# Tuning a nanobody against the PpiC domain of SurA

The target is the PpiC domain of the chaperone SurA from Aromatoleum aromaticum: LEQTRARHILIRTSEILNDSEAESRLLGLRERVVNGASFAELAKAHSADLSSAKGGDLGWLSPGDTVPEFERTMNALKPGEVSAPVRSPFGWHLIQVEA

The binder starts as this nanobody: AVQLQASGGGFVQPGGSLRLSCAASGFTFSNFSMGWFRQAPGKEREFVSAITHVGGIGYYADSVKGRFTISRDNSKNTVYLQMNSLRAEDTATYYCARAYRFADDDGFPESDYSVWGQGTQVTVSS

Predicted structure:
Amino acid sequence: LEQTRARHILIRTSEILNDSEAESRLLGLRERVVNGASFAELAKAHSADLSSAKGGDLGWLSPGDTVPEFERTMNALKPGEVSAPVRSPFGWHLIQVEA
Amino acid sequence: AVQLQASGGGFVQPGGSLRLSCAASGFTFSNFSMGWFRQAPGKEREFVSAITHVGGIGYYADSVKGRFTISRDNSKNTVYLQMNSLRAEDTATYYCARAYRFADDDGFPESDYSVWGQGTQVTVSS
């Protein structure tokens, strides 16, 4: 089975943090990564997911491990590439494929 | 293939105990939070308990808090539900489920779960 190793940063939406603000935060973080910042360090600092302690590392992912919106975006990335912000039922994600 | 096999159900008198097991295969068990749901005849399936993949933290529906304990053994790819002080209203088919990789770990709706077991029957009757 084909697997992908990826990291992500999750920003959860709430009554006080709407979709637009979550997307904007991730766009800012994406720009920092493109300019040389460590995705892993930004995930530790900003991600709401439990993987934040491991720099956003999700390990090897098989088909169906994540929701379709996340999986589709991840599968379109080349190794090293960082996605645009993508929405899922859990909030907004920035995704980086490692392998 | 990803599979979840629940077992350990049976008939028990009120006040009794049962331990349910859910054996997992086909995925890296330690990477996923797990949950238990139940469905009584004529009712909608409801959340019972969940356990996180990091730290093994258990969460419980109010109706079972203090009586049920969820645990996991990553070396055996198995999640357990210890059910004590059972009552007639606990009668149901119990389902184990695997969450999506980054689903919220506190009080999951059914839509947060990607894989479901076949279930095991628990009947509490005198």

The nanobody meets its site mainly through the CDR3 loop. Its Phe102 nestles among target His8, Leu58, Thr66, Phe70, Phe90 and His93, a largely nonpolar pocket, while its Tyr100, Ala103 and Asp112 also lie against target Phe90. Nearby, target Asp65 meets binder Phe32, Arg98 and Arg101, and target Leu50 meets binder Val54. Numbering is sequential along each chain and follows no antibody scheme.

Each round mutates the parent sequence, the best design so far. However plausible they look, all structures and outcomes here are computed, not measured.

## 1. Asp105

What happens on changing binder aspartate 105 to glutamate, in CDR3?

Prediction: The modelled interface improves. Asp105 has no lasting contact, whereas the longer glutamate just grazes target Leu50, and binder Arg101 gains packing against target Asp65 and Thr66. The benefit may come from how the loop settles. Glu105 joins the parent sequence.

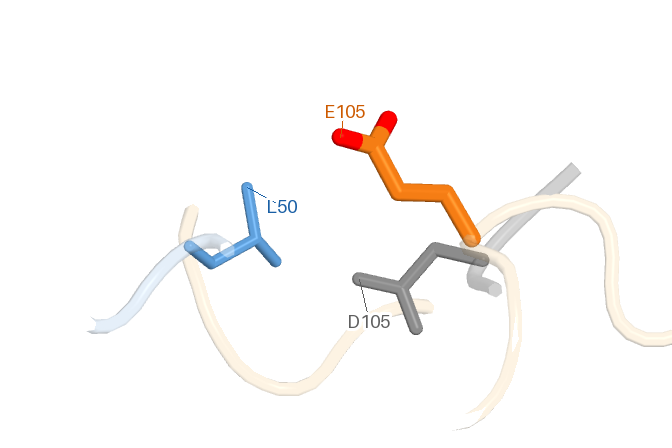
Aspartate 105 to glutamate beside target Leu50, with the old side chain gray, the new one orange and the target blue. Here and below, any dashes link polar atoms that lie close in one sampled model; the description keeps to bonds found in a majority of the models.

## 2. Arg98

How does the design respond to arginine 98 to tyrosine, at the base of CDR3?

Prediction: Computed binding goes down sharply. Arg98 forms a salt bridge with target Asp65 and a hydrogen bond to the backbone of target Gly64. The mutant cannot be placed reliably, so its contacts are unknown, but a neutral ring could not replace that charge pairing. Arg98 stays.

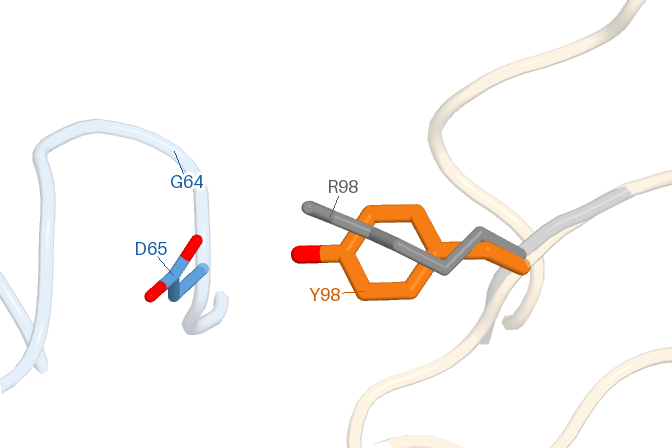
Arginine 98 to tyrosine, overlaid on the parent's pose, with target Gly64 and Asp65.

## 3. Phe32

What follows from phenylalanine 32 to lysine, in CDR1?

Prediction: The design ranks far lower. Phe32 rests against target Asp65, and although lysine might seem a natural partner for an acid, the mutant yields no trustworthy binding geometry. The ring may supply packing that a flexible, charged chain cannot, and it is retained.

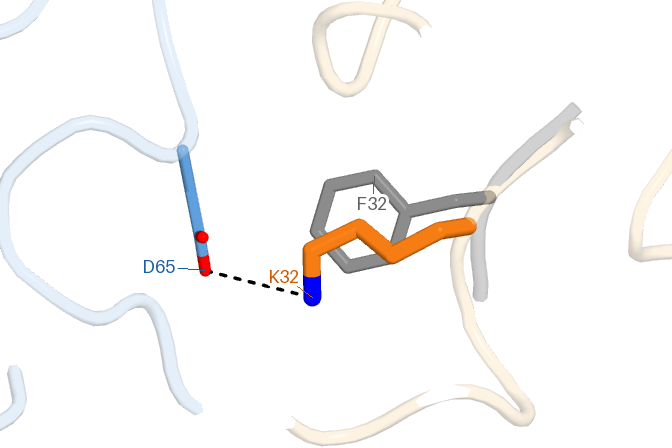
Phenylalanine 32 to lysine next to target Asp65.

## 4. Asp104

Does aspartate 104 to tyrosine, in CDR3, help or hurt?

Prediction: Predicted affinity decreases. In this parent, Asp104 makes a salt bridge with target Arg12. Tyrosine only leans on that arginine, and binder Arg101 loses its packing on target Thr66. A small acid seems to suit this spot better than a bulky ring, and the parent stands.

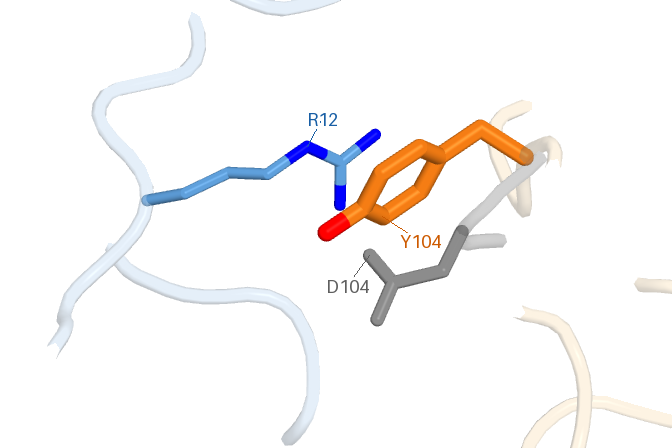
Aspartate 104 to tyrosine beside target Arg12.

## 5. Phe102

What does phenylalanine 102 to histidine do in the pocket?

Prediction: The modelled interface deteriorates greatly. Histidine keeps target Thr66, Phe70 and Phe90, and adds packing and a hydrogen bond at target Val67. However, it gives up target His8, Asp49, Leu58 and His93, along with a backbone hydrogen bond to target Arg12. Binder Val54, Arg98 and Arg101 lose contacts too, suggesting that the more polar ring seats the loop differently. Phe102 remains.

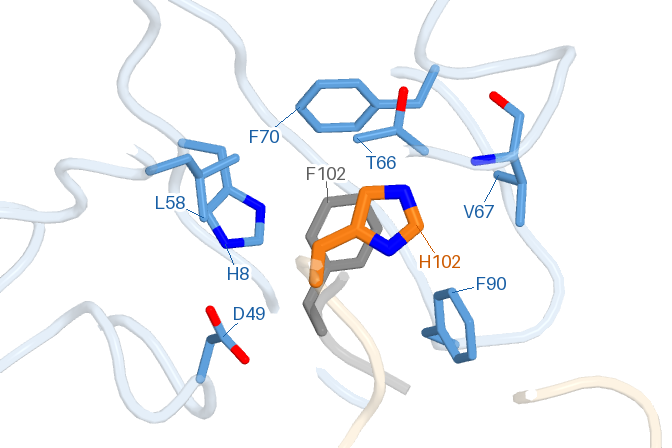
Phenylalanine 102 to histidine among target His8, Asp49, Leu58, Thr66, Val67, Phe70 and Phe90.

## 6. His53, Ala99, Gly107 and Asp112

What if histidine 53 to tyrosine in CDR2 comes with alanine 99 to proline, glycine 107 to leucine and aspartate 112 to isoleucine in CDR3?

Prediction: Computed binding goes up. Tyr53 packs against target Leu50, which histidine only brushed, and Ile112 offers target Phe90 a nonpolar neighbor in place of an acid. Binder positions 99 and 107 have no steady contact before or after. Elsewhere, binder Glu105 settles against target Arg12, and binder Asp104 comes near the like-charged target Asp49. Better hydrophobic matching is a plausible cause, but no single mutation can take the credit. All four are carried forward.

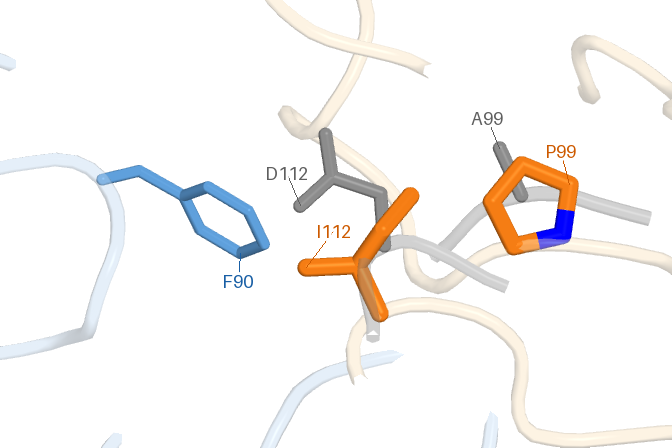
Aspartate 112 to isoleucine and alanine 99 to proline, with target Phe90.

## 7. Arg101

How does arginine 101 to phenylalanine fare, in CDR3?

Prediction: Predicted affinity decreases steeply. Arg101 hydrogen-bonds to the backbone of target Leu58 and lies along target Asp65 and Thr66. Phenylalanine keeps the backbone-to-backbone bond with target Asp65 and packs on target Leu58 and Leu61, but its ring cannot donate a hydrogen bond. That loss seems to outweigh a regained salt bridge between binder Asp104 and target Arg12. The mutation is dropped.

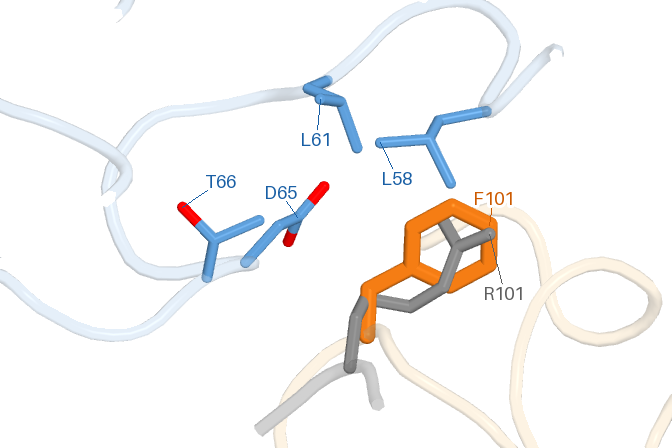
Arginine 101 to phenylalanine with target Leu58, Leu61, Asp65 and Thr66.

## 8. Arg101

What about a polar replacement, arginine 101 to asparagine?

Prediction: This design ranks far lower. Asparagine preserves only the backbone pairing with target Asp65 and is probably too short to reach target Leu58. Binder Thr52 now touches target Leu50, and binder Glu105 forms a salt bridge with target Arg12, but these gains do not compensate. Arg101 stays.

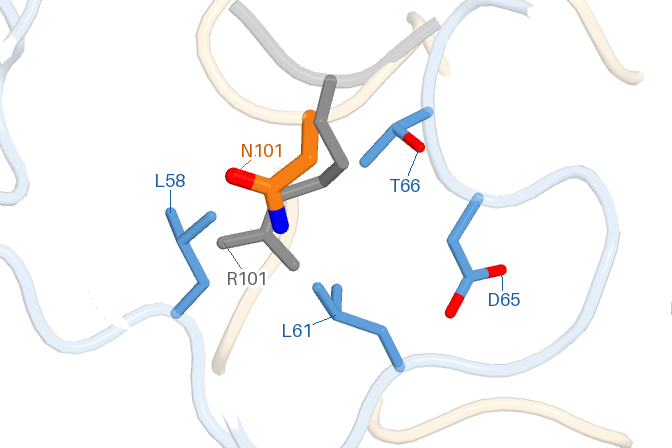
Arginine 101 to asparagine with target Leu58, Leu61, Asp65 and Thr66.

## 9. Phe102

What is the effect of phenylalanine 102 to glycine?

Prediction: Computed binding goes down. Without a side chain, the residue only skims the pocket that the ring filled, and binder Arg101 trades packing on target Thr66 for target Leu58. Lost nonpolar packing is the likely cost, though the contacts do not explain why the penalty is milder than for histidine in the earlier parent. Phe102 is kept.

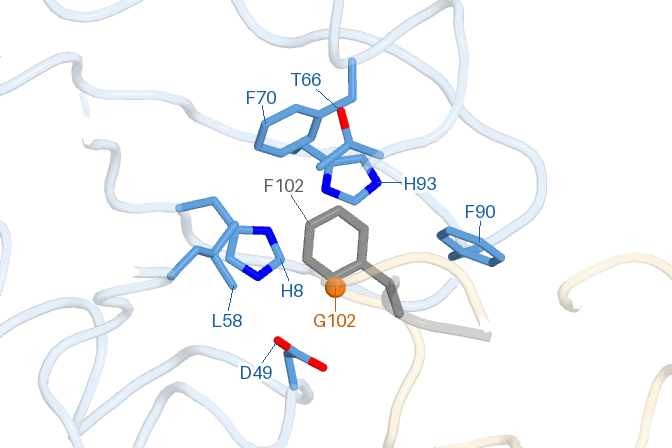
Phenylalanine 102 to glycine among target His8, Asp49, Leu58, Thr66, Phe70, Phe90 and His93.

## 10. Ala103

Where does alanine 103 to arginine, in CDR3, leave the design?

Prediction: It ranks far below the parent sequence. Alanine's methyl group sits against target Phe90, while the arginine mutant has no dependable placement. There may be too little room for a long, charged side chain, and alanine remains.

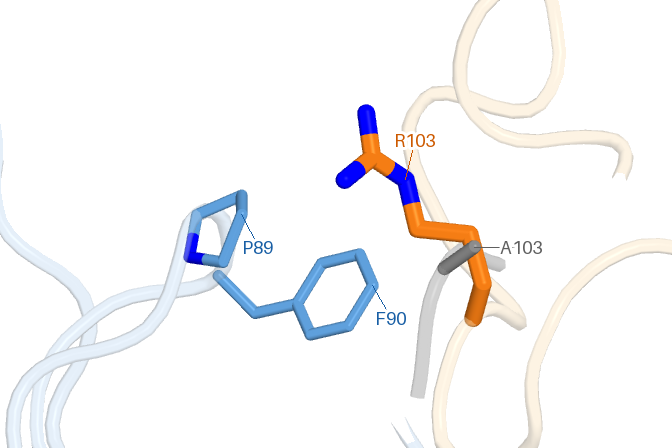
Alanine 103 to arginine near target Pro89 and Phe90.

## 11. Asp104

What comes of aspartate 104 to asparagine, which keeps the size and removes the charge?

Prediction: Predicted affinity decreases. Asp104 lies close to target Asp49, so neutralizing it might be expected to ease repulsion. Asparagine makes only a glancing contact with target Leu50, and these contacts do not explain the result. The acid, which is retained, may benefit from target Arg12, its partner in some other models.

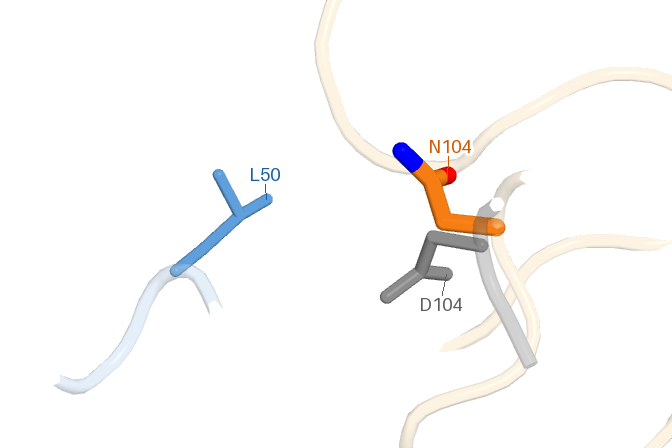
Aspartate 104 to asparagine beside target Leu50.

## 12. Ala103

How does the interface take alanine 103 to glutamine?

Prediction: The modelled interface deteriorates markedly. Glutamine still touches target Phe90, but binder Tyr100 loses that ring, and binder Arg101 exchanges packing on target Asp65 for target Leu58. The extra bulk may displace neighboring loop residues. The parent is unchanged.

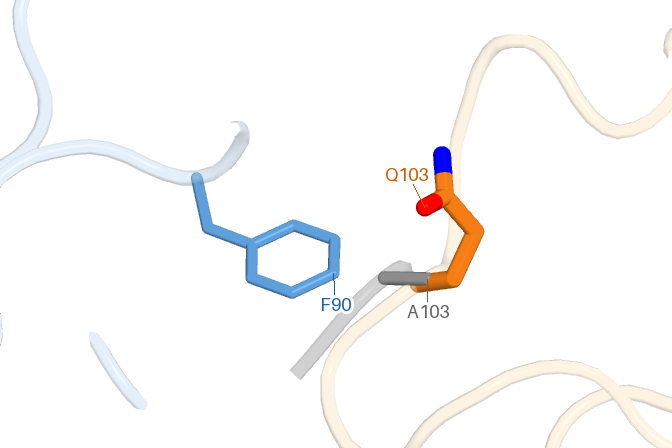
Alanine 103 to glutamine beside target Phe90.

## 13. Asp106, Phe108, Pro109 and Ile112

What results from combining aspartate 106 to glycine, phenylalanine 108 to aspartate, proline 109 to glutamate and isoleucine 112 to methionine, all in CDR3?

Prediction: Computed binding goes down. The first three positions make no steady target contact in either form, and methionine lies on target Phe90 as isoleucine did. Binder Tyr53 and Phe102 gain contacts with target Asp49, while binder Arg101 shifts its packing from target Asp65 and Thr66 to Leu58. The loop may be reshaped, but the cause cannot be assigned to one mutation. None is kept.

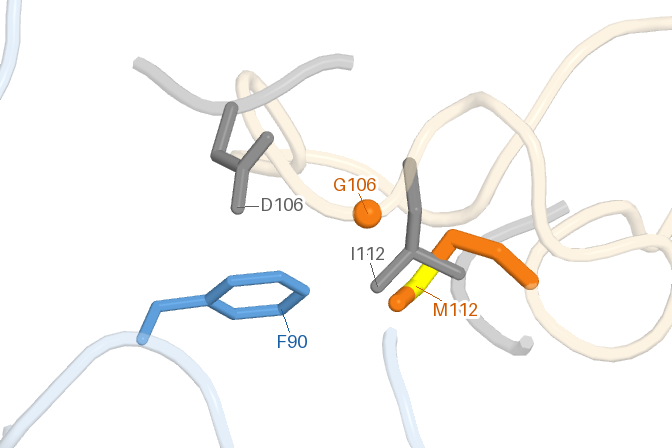
Isoleucine 112 to methionine and aspartate 106 to glycine, with target Phe90.

## 14. Pro109

What does proline 109 to serine do on its own?

Prediction: Predicted affinity increases. Neither residue holds a contact with the target, and binder Tyr100 even loses its packing on target Phe90, so the contacts offer no explanation. Perhaps serine lets the CDR3 backbone relax. Ser109 enters the parent sequence.

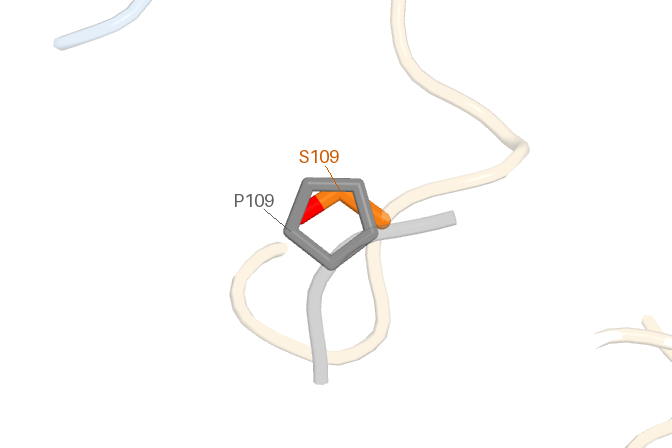
Proline 109 to serine, with no target residue close enough to be drawn.

## 15. Arg101, Phe102, Asp104 and Ile112

How do arginine 101 to glycine, phenylalanine 102 to serine, aspartate 104 to threonine and isoleucine 112 to lysine act together?

Prediction: The design ranks far lower. No credible complex emerges, so the new contacts are unknown. The lost side chains had bonded to target Leu58, filled the pocket and covered target Leu50 and Phe90. Earlier rounds make binder positions 101, 102 and 104 likely contributors, though this round cannot separate them. The set is discarded.

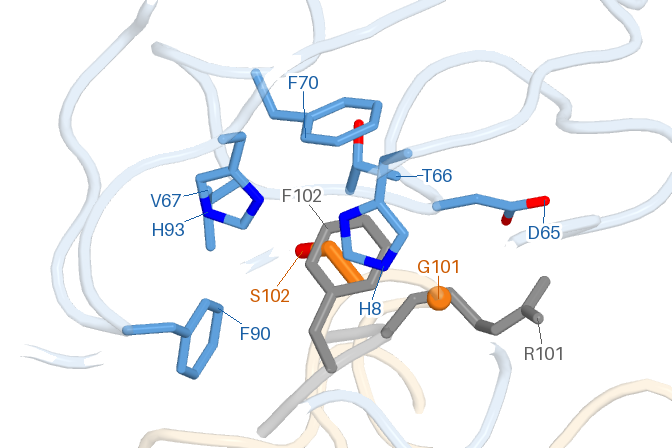
Phenylalanine 102 to serine and arginine 101 to glycine, with target His8, Asp65, Thr66, Val67, Phe70, Phe90 and His93.

## 16. Tyr53

Which way does tyrosine 53 to arginine, in CDR2, move the design?

Prediction: Computed binding goes down substantially. Tyrosine rests on target Leu50, whereas arginine scarcely reaches either that leucine or the acidic target Asp49. A new contact between binder Tyr100 and target Pro68 does not offset the loss. This patch appears to reward ring packing over charge, and Tyr53 stays.

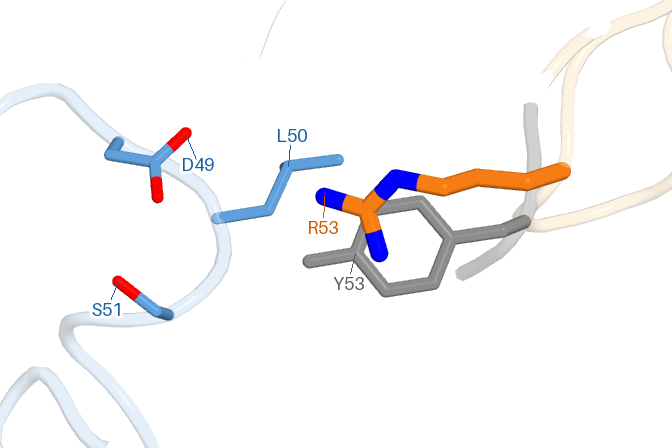
Tyrosine 53 to arginine near target Asp49, Leu50 and Ser51.

## 17. Phe102

How does the pocket receive phenylalanine 102 to tryptophan?

Prediction: Predicted affinity decreases sharply. Tryptophan keeps all of phenylalanine's partners, adding target Asp49 and a backbone hydrogen bond to target Arg12, which also gains a salt bridge with binder Glu105. The contacts do not account for the drop, although the larger ring may fit only with strain. Phe102 is retained.

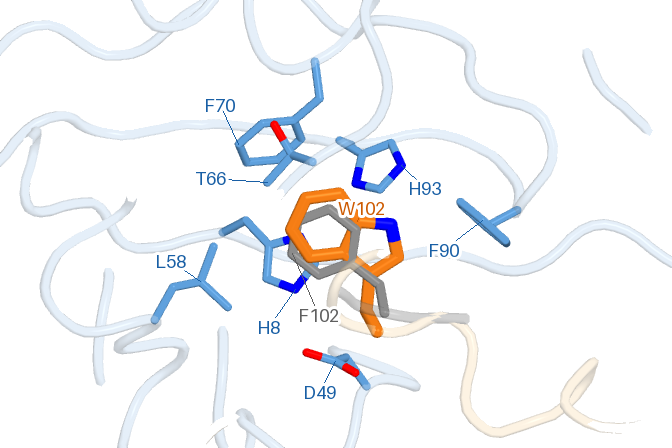
Phenylalanine 102 to tryptophan among target His8, Asp49, Leu58, Thr66, Phe70, Phe90 and His93.

## 18. Ala103

What happens with alanine 103 to valine?

Prediction: The modelled interface deteriorates severely. Valine leaves target Phe90 and only brushes target Asp49 and Leu50. Binder Thr52, Tyr53 and Arg101 pick up contacts with target Leu50, Ser51 and Leu58, respectively. Together with the arginine and glutamine results, this suggests that even modest extra bulk is hard to accommodate. Ala103 stays.

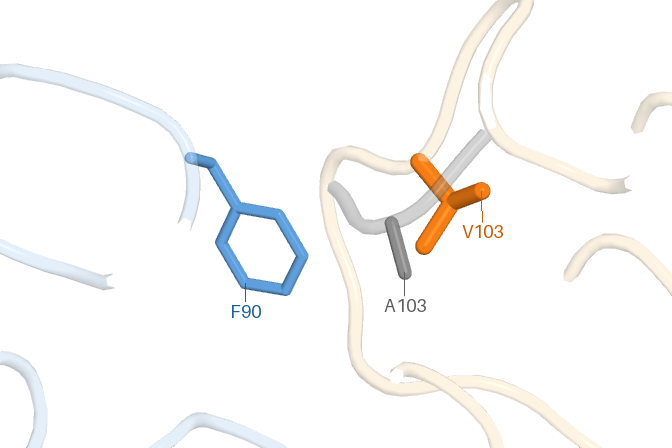
Alanine 103 to valine with target Phe90.

## 19. Arg101

What does arginine 101 to lysine do, with the positive charge conserved?

Prediction: The design ranks far lower. Lysine keeps the backbone pairing with target Asp65 and the packing on target Asp65 and Thr66, but loses target Leu61 and the hydrogen bond to target Leu58. Phenylalanine and asparagine also lose that bond, which points to arginine's reach and hydrogen-bonding tip as more important than charge alone. The parent stands.

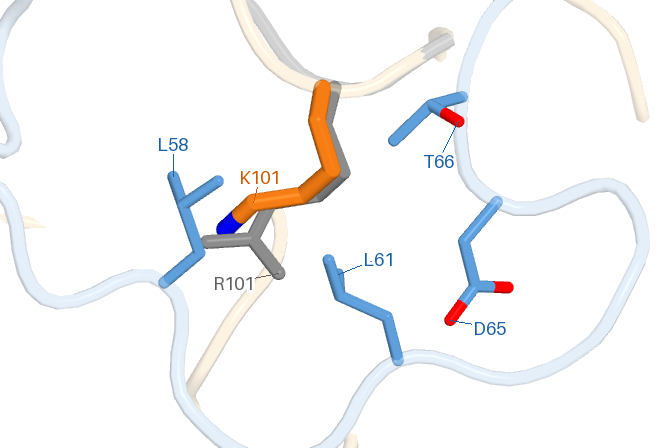
Arginine 101 to lysine with target Leu58, Leu61, Asp65 and Thr66.

## What this target wants from a binder

The best design comes from round 14: AVQLQASGGGFVQPGGSLRLSCAASGFTFSNFSMGWFRQAPGKEREFVSAITYVGGIGYYADSVKGRFTISRDNSKNTVYLQMNSLRAEDTATYYCARPYRFADEDLFSESIYSVWGQGTQVTVSS

It carries Tyr53, Pro99, Glu105, Leu107, Ser109 and Ile112, ranks far higher than the start, and has a confidently predicted interface.

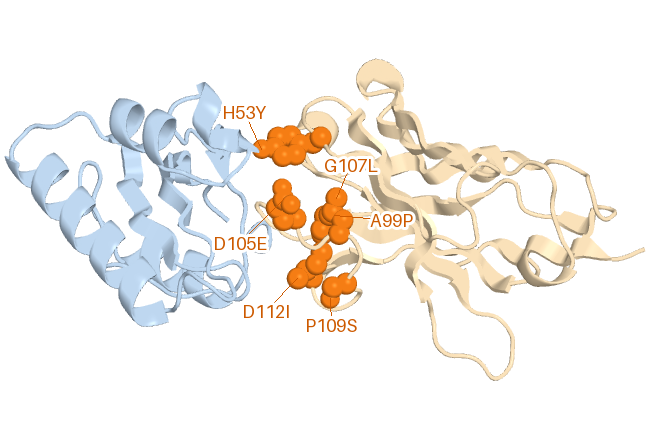
The final complex, with the target pale blue, the binder pale orange and the side chains that differ from the start as orange spheres.

The predictions favor a precise CDR3 core: arginine at 101 to reach the backbone of target Leu58, phenylalanine at 102 to fill the pocket, and a small alanine at 103 against target Phe90. Around target Asp65, they favor binder Arg98 for its salt bridge and binder Phe32 for its packing.

At the edges, the favored design covers target Leu50 with binder Tyr53 and Val54, keeps aspartate at 104 and places binder Glu105 against target Arg12. Nonpolar Ile112 on the binder plausibly suits target Phe90, though it is never tested alone. Residues without target contacts can matter too, as serine at binder position 109 shows.

The predictions disfavor enlarging binder Ala103, resizing Phe102 or making it polar, and replacing Arg101, even with lysine. They also disfavor swapping the rings at binder positions 32 and 53 for positive charges, despite the target acids nearby. Here, extra contacts and apparently matching charges seem to count for less than a side chain that fits.